Researcher: The target is ribonuclease P protein component 2: MVKTENQRYIIFDIITEDLNRLNKSKILNSIWNSIWRYFGMNEACKIGLWIIDLDLNKNFGLLRCTDKTKEIVITSLTMIKEIENKKIILSPVKTSGTLKSIRKYIKERFNRNPILRRER

The starting nanobody, numbered sequentially, is: QVQLVESGGGLVRTGGSLRLSCAASGSVLSKYPVKWYRQAPGLQREWIATIETGDFIRYASSVEGRFTGSRENEETVYLYLNNLEPEDTAVYYCEVFVWLEDRTYWGQGTQVTVSS

A model of the two together, with the target as the first chain:
Amino acid sequence: MVKTENQRYIIFDIITEDLNRLNKSKILNSIWNSIWRYFGMNEACKIGLWIIDLDLNKNFGLLRCTDKTKEIVITSLTMIKEIENKKIILSPVKTSGTLKSIRKYIKERFNRNPILRRER
Amino acid sequence: QVQLVESGGGLVRTGGSLRLSCAASGSVLSKYPVKWYRQAPGLQREWIATIETGDFIRYASSVEGRFTGSRENEETVYLYLNNLEPEDTAVYYCEVFVWLEDRTYWGQGTQVTVSS
Repeated sequence: MVKTENQRYIIFDIITEDLNRLNKSKILNSIWNSIWRYFGMNEACKIGLWIIDLDLNKNFGLLRCTDKTKEIVITSLTMIKEIENKKIILSPVKTSGTLKSIRKYIKERFNRNPILRRER
Repeated sequence: QVQLVESGGGLVRTGGSLRLSCAASGSVLSKYPVKWYRQAPGLQREWIATIETGDFIRYASSVEGRFTGSRENEETVYLYLNNLEPEDTAVYYCEVFVWLEDRTYWGQGTQVTVSS
């Protein structure tokens, strides 16, 4: 059983004028490189960082890390100013210990998530 | 509905190599991490590798250095099995967790048999 108190999920907005030119791989590498700057390469591999989703149509990303590393990951995201000479902002907007809370946030934010039904 | 299909298994001698494939239509393999598991007869499934979105791949210590993952394209990922030993004999599965659906998808598995 997964220990939820050690995990943290971070949802962030992707803000750029040139989304059609961005590659998921480049965004992922930029996130890792920024984290490496604060942790070093060996520690970055150990922090349990996991890119859960990048949705370039809805302009958000979802990360998993630990409670201990949350603040450094948030800082590392905000330090990214460009990818391949194109201005970009990765703006953390919510953290949570559970994916259930993240799904709720996404539903409310985007109104029509085809996976999250409106039943109740 | 996500459908994952593993292939590339077979019979090889100790020290041999195989390339396993995990295929799915759509963008699910490019959007989400892909995990590899194996299950030997009578044992529980064992995690062996995770191919993250992007360039990072993580391995269980039991296979690190011998197995190599890669992402071929949006519909296919590979797992290269090198220096195979009889204890690597198992059914190998790929798995994707689609977090938005809260749903885990598995393939049907591909048999790898390593003879001494």

All structures and changes in binding here are predictions, not measurements.

Are the binder mutations Phe56→Tyr, Leu100→Tyr and Glu101→Asp expected to increase affinity?

Modeller: No, a decrease is expected. CDR2 gains a hydroxyl, and CDR3 an aromatic ring and a shorter acid. Neither design docks convincingly, so contacts cannot explain this. The starting sequence remains our reference, the best so far.

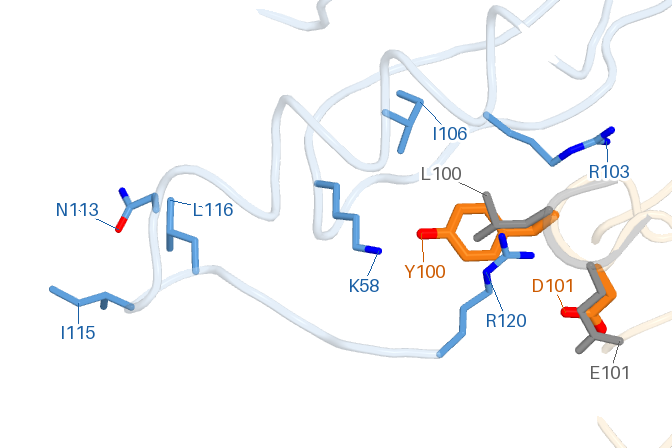
Leu100→Tyr and Glu101→Asp with target Arg103 and Ile106; old side chains are gray, new ones orange and target residues blue. Only one of the repeated predictions is pictured each time, with dashes for its possible hydrogen bonds; some don't hold up in repeat predictions, and the text doesn't count them.

Researcher: Weaker or stronger: the binder with Lys31→Asp, Leu100→Glu and Glu101→Thr?

Modeller: Predicted weaker. CDR1 swaps a positive charge for a negative one, and an acid replaces a CDR3 hydrophobe. The binding position stays uncertain.

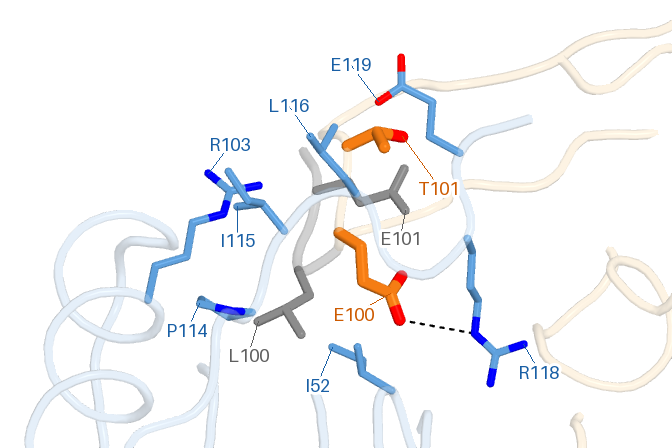
Leu100→Glu and Glu101→Thr with target Ile52, Arg103 and Arg118.

Researcher: Might the Glu52→Val, Phe56→Ser and Glu101→Arg variant bind more poorly?

Modeller: Yes, poorer binding is expected. CDR2 loses an acid and a ring, and a CDR3 charge reverses, with no dependable contacts to interpret.

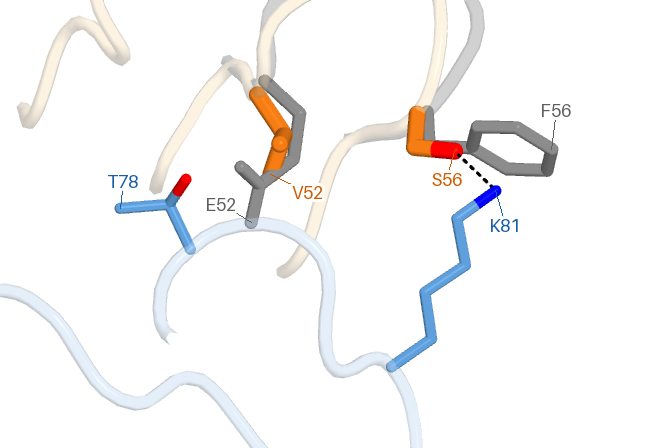
Glu52→Val and Phe56→Ser with target Thr78 and Lys81.

Researcher: After Glu52→Tyr, Thr53→Ser and Leu100→Arg, does the binder attach better?

Modeller: No, less well in the prediction. CDR2 gains a ring and loses a methyl, while CDR3 gains a positive charge. Placement remains unresolved.

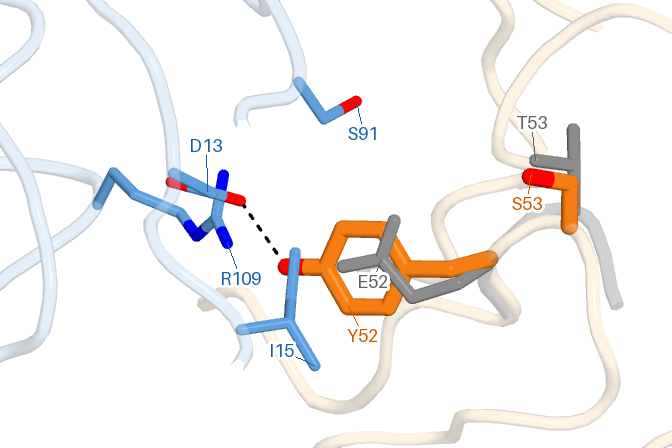
Glu52→Tyr and Thr53→Ser with target Asp13, Ile15 and Arg109.

Researcher: Are Asp55→Pro, Phe56→Pro and Asp102→Thr likely to strengthen binding?

Modeller: No, they are predicted to weaken it. CDR3 loses an acid, and adjacent prolines may constrain CDR2, though no reliable structure shows this.

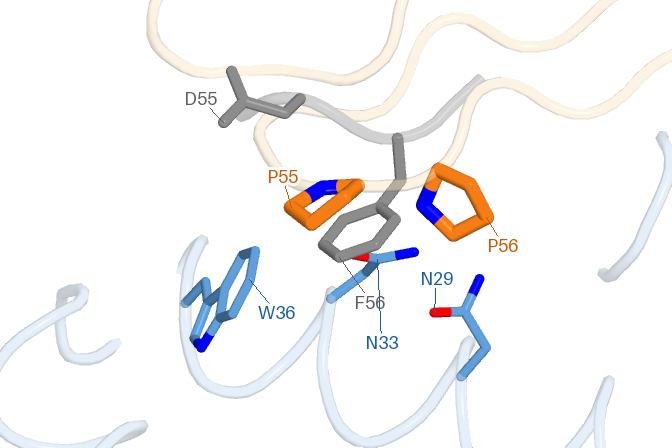
Asp55→Pro and Phe56→Pro with target Asn29, Asn33 and Trp36.

Researcher: Would one anticipate Phe56→Arg, Trp99→Leu and Asp102→Tyr to bind less well than the reference?

Modeller: Yes, weaker binding is anticipated. CDR2 and CDR3 each lose an aromatic side chain, and tyrosine replaces a CDR3 acid. The docking is too doubtful to assign a cause.

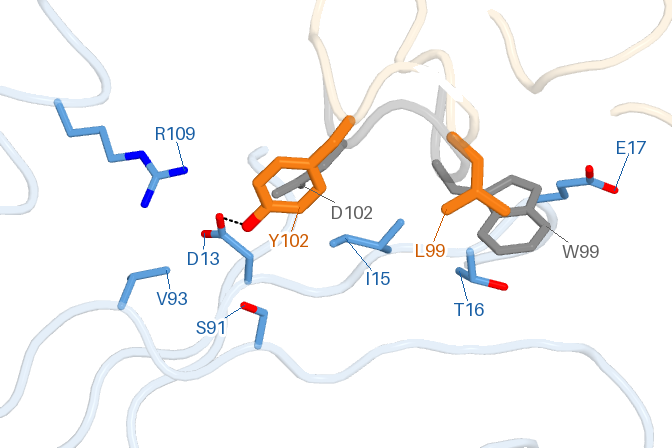
Trp99→Leu and Asp102→Tyr with target Ile15, Val93 and Arg109.

Researcher: Are Asp55→Gln, Phe97→Met and Trp99→Tyr expected to raise affinity?

Modeller: No, it is expected to fall. CDR2 loses a charge and CDR3 loses aromatic surface, again without a settled orientation.

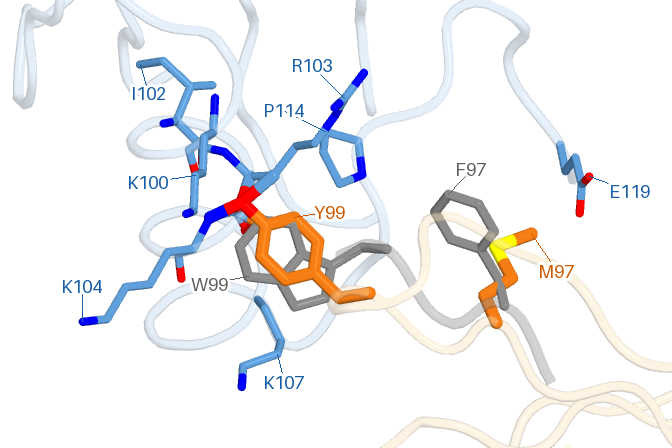
Phe97→Met and Trp99→Tyr with target Ile102, Arg103 and Lys107.

Researcher: Weaker or stronger with Glu52→Tyr, Thr53→Ser and Trp99→Tyr?

Modeller: Weaker, as modelled. The earlier CDR2 pair now accompanies a smaller CDR3 ring, and no trustworthy interface emerges.

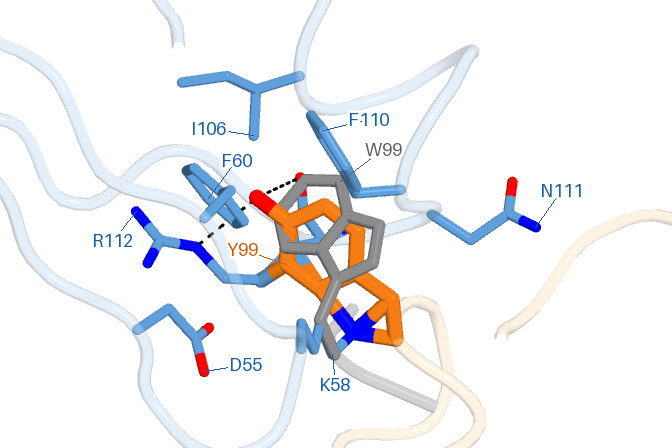
Trp99→Tyr with target Phe60, Ile106 and Phe110.

Researcher: Might Gly54→Asp, Arg58→His and Trp99→Tyr give poorer binding?

Modeller: Yes, that is expected. CDR2 loses a flexible glycine and becomes more negative. Tyr99 recurs, but never alone or securely docked, so its own effect is unknown.

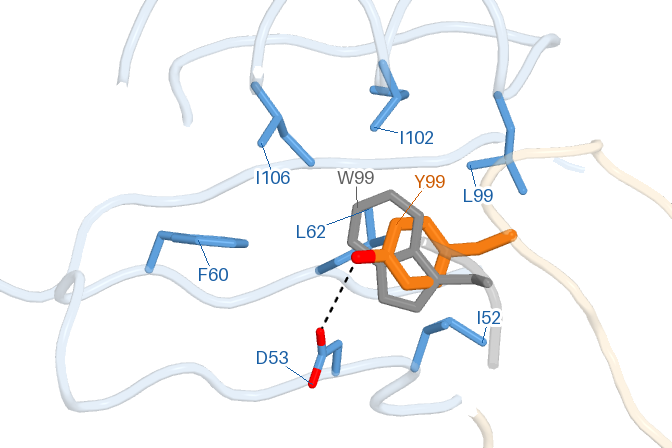
Trp99→Tyr with target Ile52, Phe60 and Leu62.

Researcher: Does the binder attach better after Lys31→Leu, Arg58→Trp and Leu100→His?

Modeller: No, it is predicted to attach less well. Positive charges in CDR1 and CDR2 give way to hydrophobic bulk, and CDR3 becomes more polar. Their partners remain unclear.

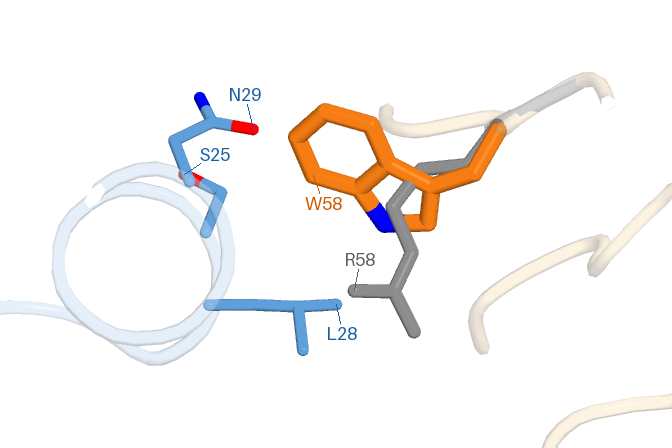
Arg58→Trp with target Ser25, Leu28 and Asn29.

Researcher: Are Glu52→Tyr, Thr53→Ser and Leu100→Ser likely to strengthen binding?

Modeller: No, weakening is predicted. This time the CDR2 pair comes with a small, polar CDR3 residue. It fares worse in each combination, though no contacts say why.

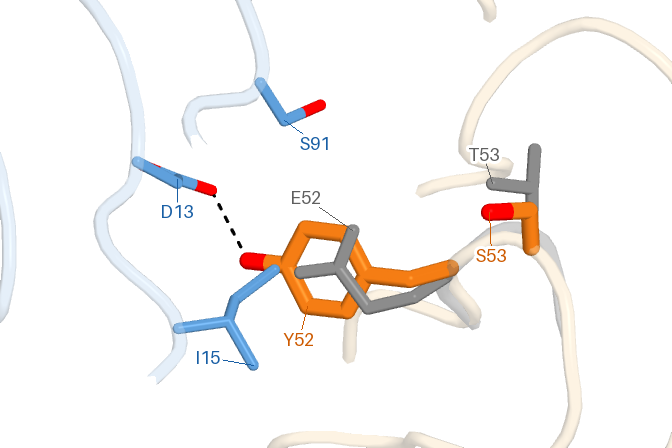
Glu52→Tyr and Thr53→Ser with target Asp13, Ile15 and Ser91.

Researcher: Would one anticipate weaker binding with Tyr32→Trp, Gly54→Met and Phe97→Leu?

Modeller: Yes, one would. CDR1 and CDR2 grow bulkier while CDR3 loses a ring. The fit is still ambiguous, and the starting sequence stays the reference.

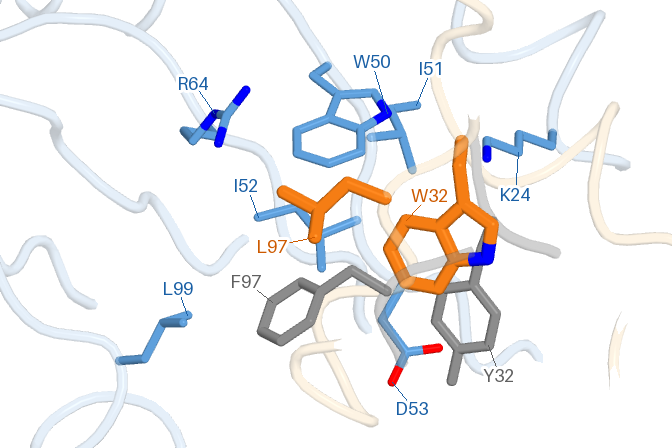
Tyr32→Trp and Phe97→Leu with target Trp50, Ile52 and Leu99.

Researcher: Are Lys31→Arg, Glu52→Gln and Val98→Asp expected to increase affinity?

Modeller: Yes, a large increase is expected, and a credible interface appears. In CDR1, Arg31 packs against target Asp53 and forms salt bridges with it and target Asp55. Lysine is positive too, but arginine's broad guanidinium group may span the two acids better. In CDR2, the neutral Gln52 rests against target Trp50, while Asp98 in CDR3 makes no lasting contact. No mutation can take sole credit, and all three enter the new reference.

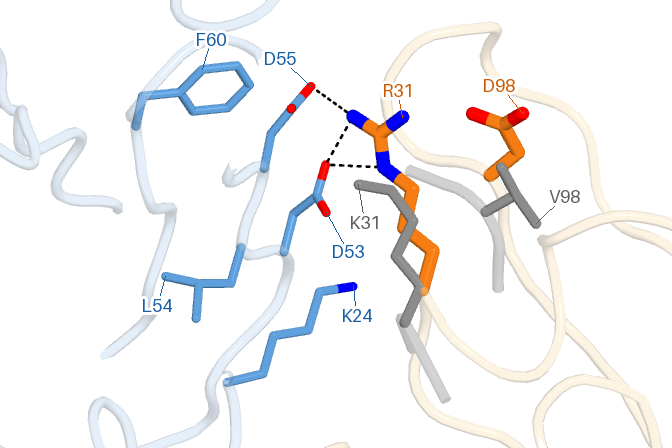
Lys31→Arg and Val98→Asp with target Asp53, Asp55 and Phe60.

Researcher: Weaker or stronger: that reference with Pro33→Ala, Thr50→Asn and Thr53→Lys?

Modeller: Predicted weaker. In CDR1, Pro33 only brushes target Ile51 and Ile52, whereas alanine packs against target Trp50. In CDR2, Asn50 keeps threonine's contact with that tryptophan. But Thr53 sits against target Leu28, and lysine merely grazes Leu28 and Ser25, perhaps because a charged tip suits that hydrophobic spot poorly.

Elsewhere, binder Asp55 loses its hydrogen bond to target Asn29, and binder Trp99 and Leu100 lose their packing against target Ile106 and Lys107, respectively. The reference stands.

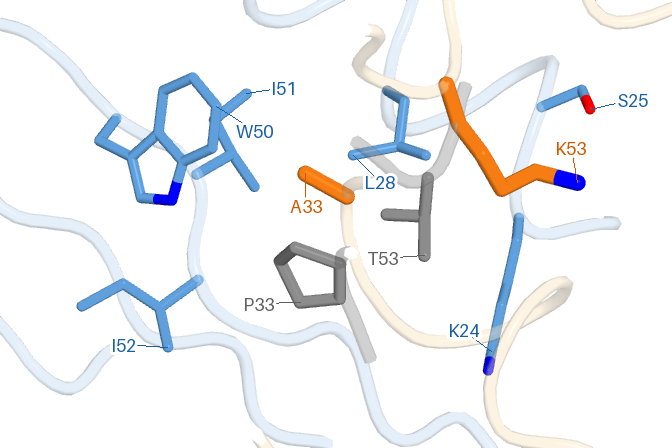
Pro33→Ala and Thr53→Lys with target Leu28, Trp50 and Ile52.

Researcher: Might the Tyr32→Val, Thr53→Ala and Phe56→Gly variant bind more poorly?

Modeller: Yes, much poorer binding is expected. Tyr32 in CDR1 lies against target Asp53, but valine scarcely reaches it or Ile52. In CDR2, Ala53 trades target Leu28 for Ile51. Phe56 packs against target Trp32, whereas glycine only skims Leu28. The hydrogen bond to target Asn29 also goes.

Binder Arg31 gains a backbone hydrogen bond to target Leu54 and packing against target Asp55, and binder Leu100 meets target Ile106. These apparently cannot offset shrinking three side chains, two of them aromatic. The reference is unchanged.

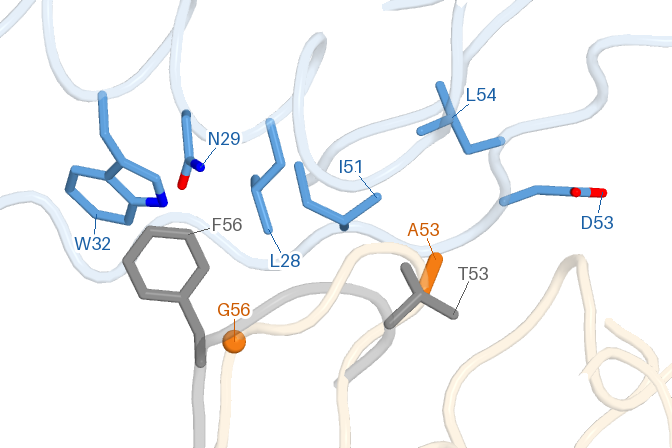
Thr53→Ala and Phe56→Gly with target Leu28, Trp32 and Ile51.

Researcher: After Val28→Ile, Thr53→Leu and Arg103→Val, does the binder attach better?

Modeller: Yes, it is predicted to attach better. Binder positions 28 in CDR1 and 103 in CDR3 have no stable target contact before or after. In CDR2, Leu53 keeps threonine's contact with target Leu28, adds target Ile51 and Asp53, and hydrogen-bonds through its backbone to target Trp32. A larger nonpolar side chain plausibly fills this spot better than threonine, alanine or lysine, although the mutation is never isolated.

Binder Lys35 and Gln52 gain packing against target Trp50 and Trp32, respectively, while binder Arg58 leaves Trp50 and binder Trp99 leaves target Ile106. This design becomes the reference.

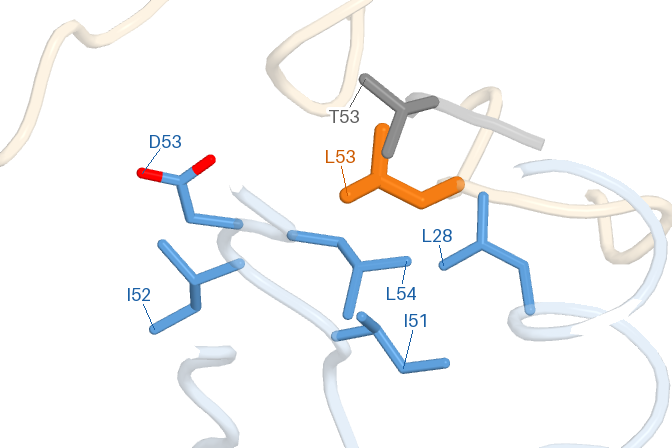
Thr53→Leu with target Leu28, Ile51 and Asp53.

Researcher: Are Tyr32→Asn, Thr50→Asp and Asp102→Gln likely to strengthen binding?

Modeller: No, they are predicted to weaken it greatly, and the binder no longer has a convincing placement. In the reference, Tyr32 in CDR1 packs against target Asp53, Thr50 in CDR2 against target Trp50, and Asp102 in CDR3 forms a salt bridge with target Arg103. Losing the ring, putting a charge beside the tryptophan and breaking the ion pair could each contribute. None is kept.

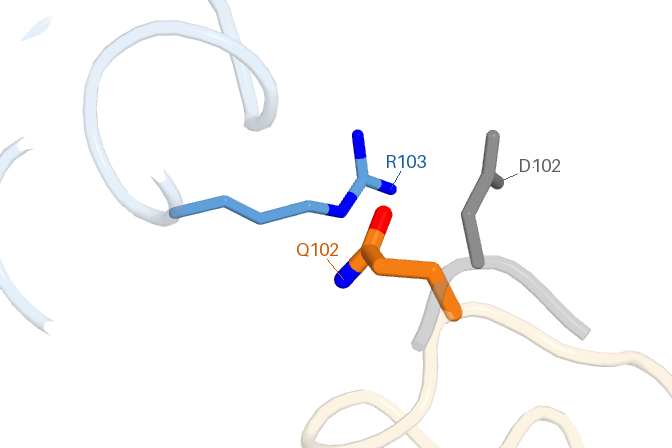
Asp102→Gln with target Arg103, the variant overlaid on the reference's pose.

Researcher: Which design is best overall?

Modeller: The one carrying Val28→Ile, Lys31→Arg, Glu52→Gln, Thr53→Leu, Val98→Asp and Arg103→Val. It is predicted to bind far better than the start, with moderate confidence in its interface: QVQLVESGGGLVRTGGSLRLSCAASGSILSRYPVKWYRQAPGLQREWIATIQLGDFIRYASSVEGRFTGSRENEETVYLYLNNLEPEDTAVYYCEVFDWLEDVTYWGQGTQVTVSS

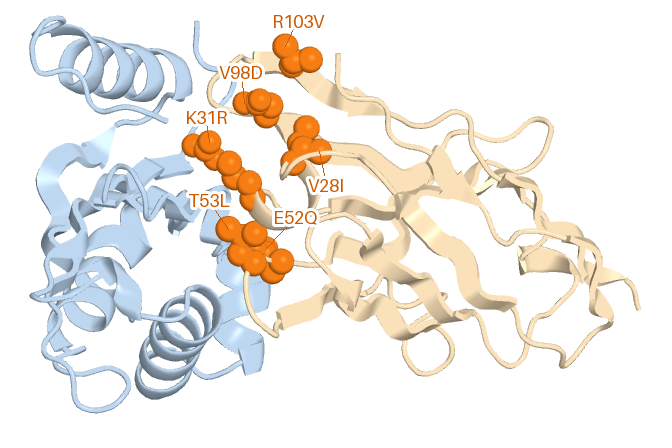
The final complex, with the target pale blue, the binder pale orange and side chains that differ from the start as orange spheres.

Researcher: What does this target want from a binder?

Modeller: The predictions favor large hydrophobic side chains flanked by matched charges. In CDR2, Leu53 covers target Leu28 and Ile51, and Phe56 meets target Trp32, Trp36, Met41 and Cys45. In CDR3, Trp99 lies among target Ile52, Phe60, Leu62, Leu99 and Ile102 and hydrogen-bonds to target Asp53, while Phe97 also contacts target Leu99.

They also favor arginine at binder position 31, facing target Asp53 and Asp55, an aromatic at 32, and an acid at 102, facing target Arg103. Neutral Thr50 and Gln52 suit target Trp50, and binder Asp55 and Arg58 hydrogen-bond to target Asn29 and the Leu49 backbone, respectively.

They disfavor shrinking the binder's aromatics at 32 and 56, adding charge at 50 or 53, and neutralizing 102. Because the mutations come in groups, each single-position preference remains an inference.